# Tuning a minibinder against a glycosyltransferase-like target

The target is a glycosyltransferase subfamily 4-like N-terminal domain-containing protein from Bacteria candidate phyla. The binding site is a mostly helical surface where aromatic and aliphatic side chains lie alongside several arginines. All structures and binding effects described here are computed, not measured.

Target sequence: MSSRPLRIVHVVPTLDVGGLENGLVNVVSALPEFAHAVVSMAPLGAFAQRLPRDVPVMTLGKPAAEPMRLAMFRLFSVLRRLEPDLVHSRNWGAIEAVPAARLAGVRAVVHSEHGREVADPEGLNTRRNRFRRLLAPWMDHVVTVSSDLRQWLRETVKLPEDKLLVIPNGVDTQRFSPAGRPEGRQALDASDDTIVIGTVGRLNGIKDYPTLLTAFAEVARRADHVTLVFIGDGPQRAALEAMATALGIHARVRFLGERTDVPRLCAGLDVFVLPSIAEGMSNTLLEAMAAGRPVVATGVGGNPELVEDGVTGTIIPAGDPAALTKAIDGYLWDSGLRTAHGEAARRRAVTEFGLVSMASRYRDLYRWLAERKRIV

Starting minibinder, 69 residues: MEDEEFLRQLERVLDILIRRARTEEGMAYYLSVAAALIYYNYEDDPEVRERALRKLRRAWERARRKIGR

The binder's first helix lies against target residues L70, F73 and F76, while its second meets M72, P99, L103, F131 and W138. Binder glutamates pair with the target's R69, R127 and R130. Each mutant is compared with the parent sequence, meaning the best design up to that point.

1. What does A34->L do in the binder's second helix? Result: It is predicted to boost binding greatly. The alanine has no consistent contact with the target, whereas leucine reaches target L103. Binder L10 also settles against target F73. The larger hydrophobic side chain probably fills space that alanine leaves empty. This mutant becomes the parent sequence.

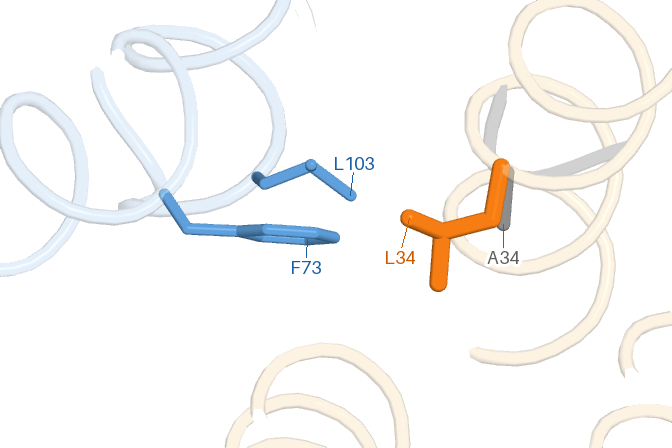
A34->L near target F73 and L103, with the old side chain in gray, the new one in orange and target residues in blue. The close-ups each come from a single predicted structure, whose polar contacts are dashed; the text goes by what most predictions agree on, which may be fewer bonds.

2. How does L17->R fare in the first helix? Result: The calculation disfavors it, and L17 stays. The leucine only grazes target L103, and arginine finds no lasting partner. The contact between binder L10 and target F73 also disappears, suggesting that L17 helps position the helix despite touching little of the target itself.

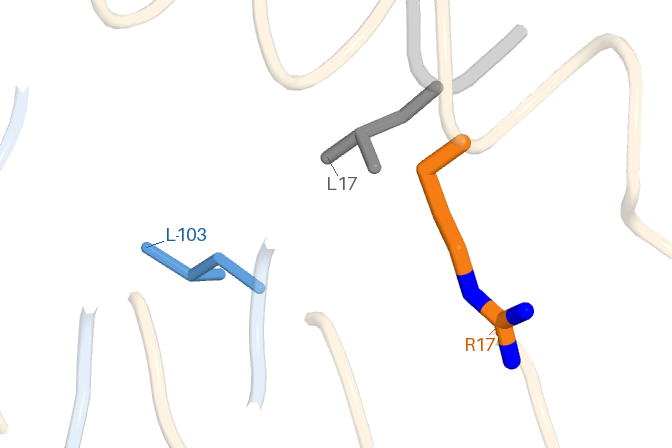
L17->R beside target L103.

3. What happens when Q9->E, R20->M and N41->Q come together? Result: The set is predicted to be very harmful and is dropped. In the parent, first-helix Q9 rests on target F73 and R20 sits near target R80, while second-helix N41 meets target R69. The mutant cannot be placed reliably on the target, so its contacts cannot show which mutation is responsible.

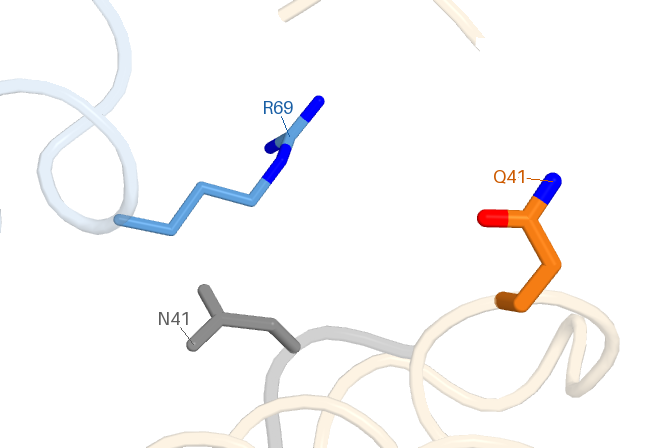
N41->Q overlaid on the parent's pose, with target R69.

4. What is the effect of L37->F in the second helix? Result: It is predicted to be harmless, with no clear gain. Leucine contacts target M72, P99 and F131. Phenylalanine gives up P99 but reaches M68 and R69, and binder Y40 picks up target M68 and W92. The gains and losses may roughly cancel. The parent sequence keeps L37.

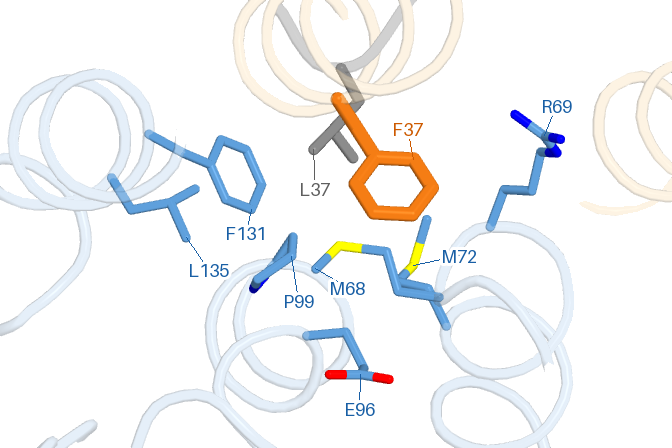
L37->F among target M68, R69, M72, P99 and F131.

5. What about I16->L, L37->R and E43->V in one mutant? Result: The calculation strongly disfavors it, so the parent stands. Beforehand, I16 touches target F76 and R80, L37 sits among target M72, P99 and F131, and E43 pairs with target R130. Afterward, no dependable binding arrangement emerges. Putting a charge in a hydrophobic patch is a plausible cause, as is losing the salt bridge, but the mutations cannot be separated here.

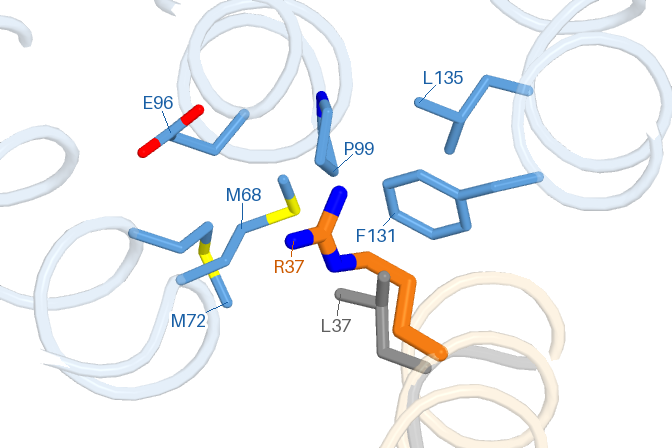
L37->R overlaid on the parent's pose, near target M72, P99 and F131.

6. How does E43->Q play out in the loop after the second helix? Result: It is predicted to diminish binding, and E43 is retained. Glutamate forms a salt bridge with target R130, which the similarly sized but neutral glutamine merely brushes. Binder Y40 gains a hydrogen bond to the backbone of target R127, apparently too little to make up for the lost charge pairing.

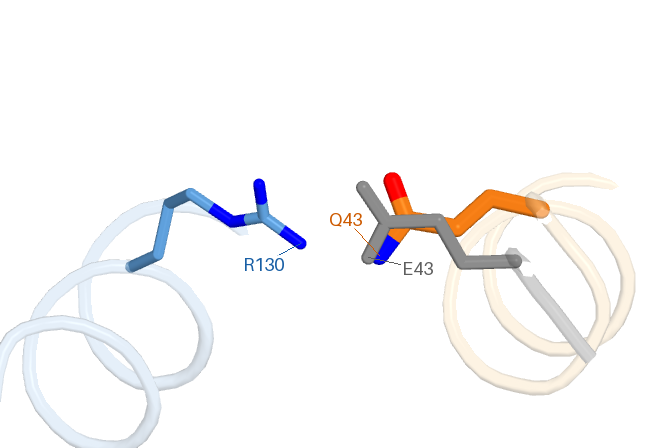
E43->Q beside target R130.

7. What comes of combining L37->F, Y39->A and N41->Q in the second helix? Result: The combination is predicted to be helpful, and all three mutations enter the parent sequence. F37 reaches target M68 and R69 while keeping M72, F131 and, this time, P99. Q41 lies against target R69 as asparagine did, and position 39 has no regular target contact before or after. Since L37->F alone made little difference, one or both companions probably matter, perhaps by letting the ring settle differently, but no single mutation can take the credit.

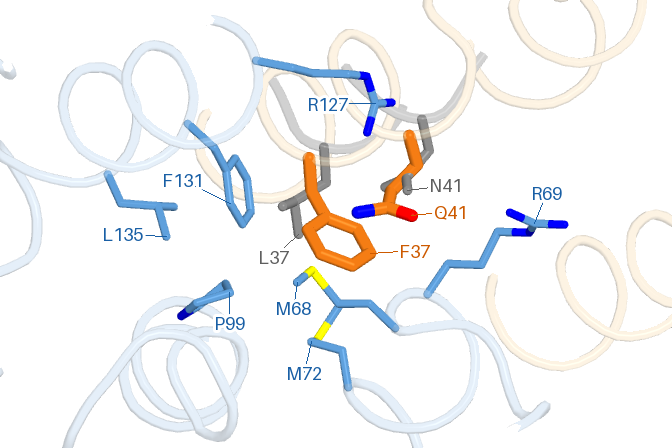
L37->F and N41->Q with target M68, R69, M72, P99 and F131.

8. What does A63->F do in the third helix? Result: It is predicted to diminish binding sharply and is not kept. A63 makes no sustained contact with the target, yet the mutant has no trustworthy bound position. Interface contacts do not explain this. One possibility is that the bulky ring disrupts the packing of the binder's own helices.

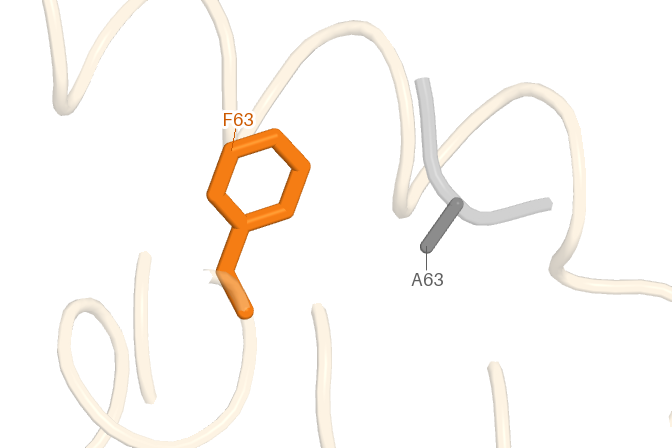
A63->F overlaid on the parent's pose, with no target residue close enough to draw.

9. How does R20->M fare on its own? Result: It is heavily disfavored by the calculation, and R20 stays. This first-helix arginine lies close to target R80, so removing a positive charge might seem to relieve repulsion. Instead, the binder's placement becomes uncertain, for reasons the contacts do not reveal. The same mutation may have contributed to the outcome of mutant 3.

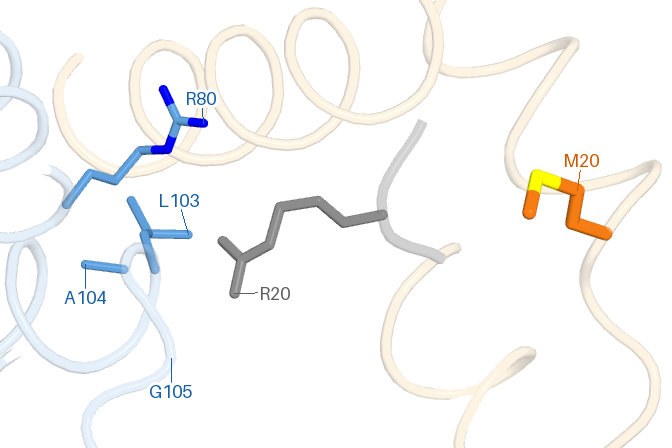
R20->M overlaid on the parent's pose, with target R80, L103, A104 and G105.

10. And what about R20->L at the same position? Result: This too is predicted to be very harmful, leaving the parent unchanged. Branched leucine, like flexible methionine, removes the charge near target R80 and yields no convincing complex. With both hydrophobic replacements faring badly, arginine's charge or polarity may matter, perhaps within the binder itself.

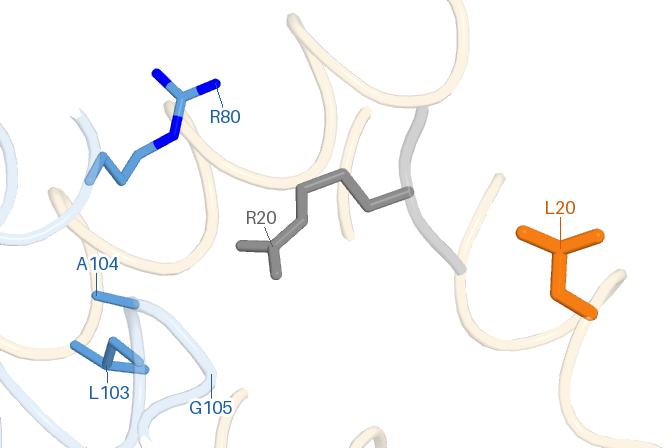
R20->L overlaid on the parent's pose, near target R80, L103, A104 and G105.

11. What follows from F37->Y in the second helix? Result: The calculation strongly disfavors it, so F37 remains. Phenylalanine nestles among target M68, R69, M72, P99 and F131, whereas the tyrosine mutant cannot be positioned with confidence. The only chemical difference is a hydroxyl group, which may crowd this largely nonpolar pocket or be buried without a hydrogen-bond partner.

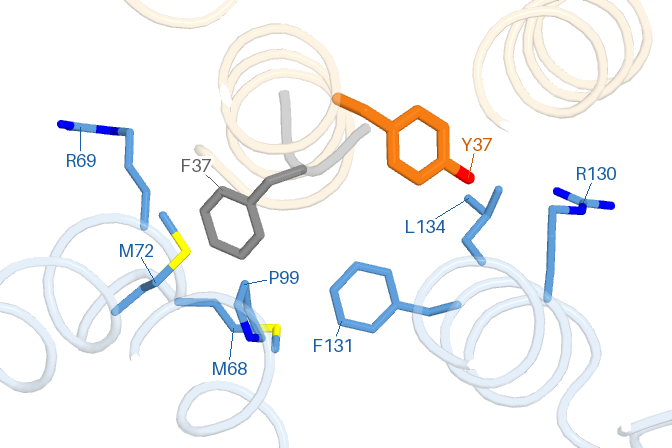
F37->Y among target M68, R69, M72, P99 and F131.

12. How do E2->H, Y30->K and Q41->R behave together? Result: They are predicted to diminish binding severely, and none is carried forward. In the parent, E2 touches target P67 and forms a salt bridge with R69, Y30 leans on target L103, and Q41 meets target R69. The mutant has no well-defined fit. Shifting toward positive charge at an arginine-rich site could be costly, as could losing the aromatic ring, but the individual effects are unresolved.

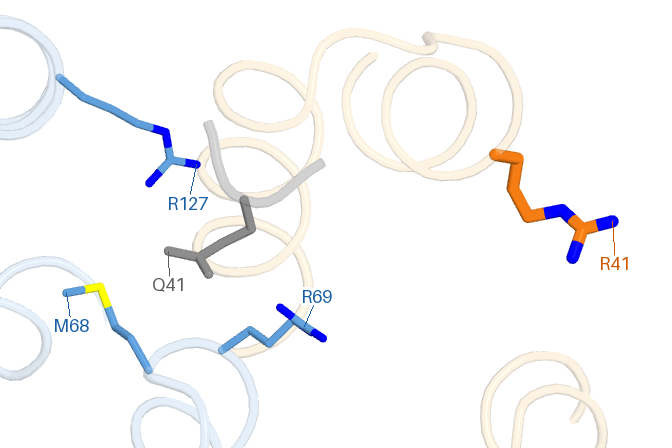
Q41->R overlaid on the parent's pose, with target M68, R69 and R127.

13. What is the effect of F6->I, Y42->T and E43->P? Result: The trio is predicted to be highly harmful and is set aside. Binder F6 lies against target R69 and F73, Y42 touches and hydrogen-bonds to R69, and E43 forms salt bridges with target R127 and R130. The mutant's contacts are too uncertain to read. Two aromatic rings and a negative charge vanish while proline constrains the loop, and any of these changes could contribute.

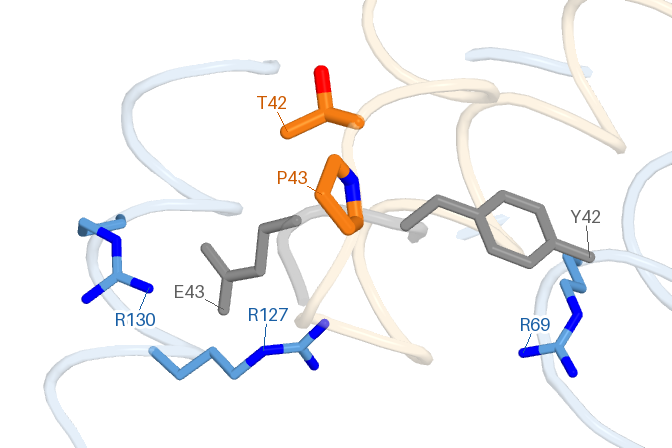
Y42->T and E43->P overlaid on the parent's pose, with target R69, R127 and R130.

14. What does Q41->W do near the end of the second helix? Result: It is strongly disfavored by the calculation, and Q41 is kept. Glutamine fits alongside target R69, as asparagine did earlier, but tryptophan leaves the binder without a credible placement. Its large, rigid ring system may simply not fit there.

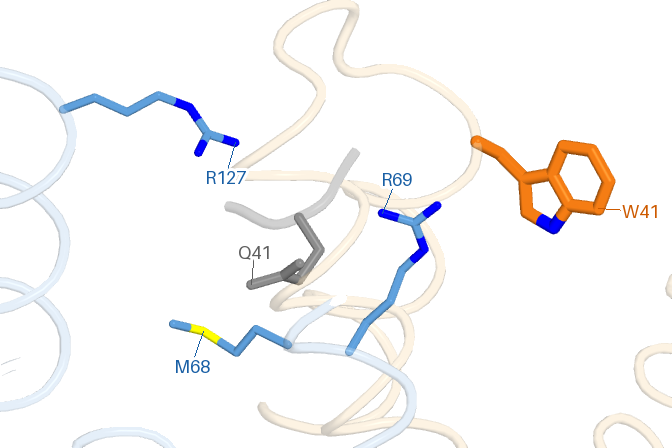
Q41->W overlaid on the parent's pose, near target M68, R69 and R127.

The best design overall is mutant 7, which carries A34->L, L37->F, Y39->A and N41->Q. The calculation favors it over the starting design by a wide margin, and its interface is predicted with confidence.

Final sequence: MEDEEFLRQLERVLDILIRRARTEEGMAYYLSVLAAFIAYQYEDDPEVRERALRKLRRAWERARRKIGR

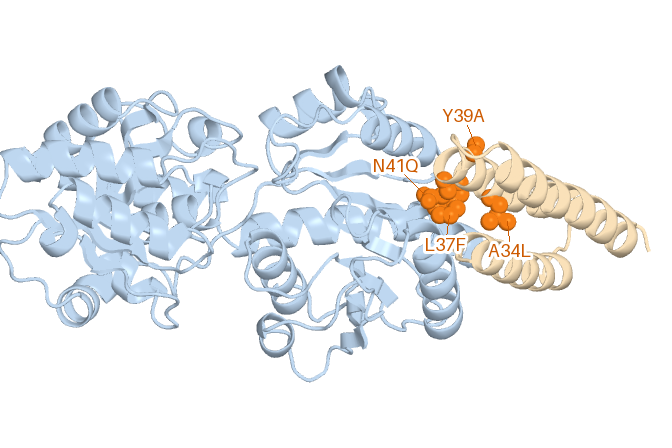
The final complex, with the target in pale blue, the binder in pale orange and side chains that differ from the start as orange spheres.

For this target, the predictions favor a hydrophobic binder face with acidic residues at its edge. On the first helix, F6, L10, V13 and I16 cover target F73 and F76. On the second, Y29, Y30, V33, L34 and A36 cover the region around target L103 and W138, with leucine at 34 giving the clearest single gain. Position 37 suits leucine or phenylalanine against target M72 and F131. Binder E2, D3 and Y42 make polar contacts with target R69, and Y40 and E43 with target R127. Of these, only E43 is tested alone, and its negative charge, which also pairs with target R130, is preferred.

The predictions also favor keeping L17, R20 and a small residue at 63, even though their target contacts offer little reason to, and a modest amide side chain at 41. They argue against tyrosine at 37, tryptophan at 41, methionine or leucine at 20 and, more tentatively, extra positive charge facing the target's arginines.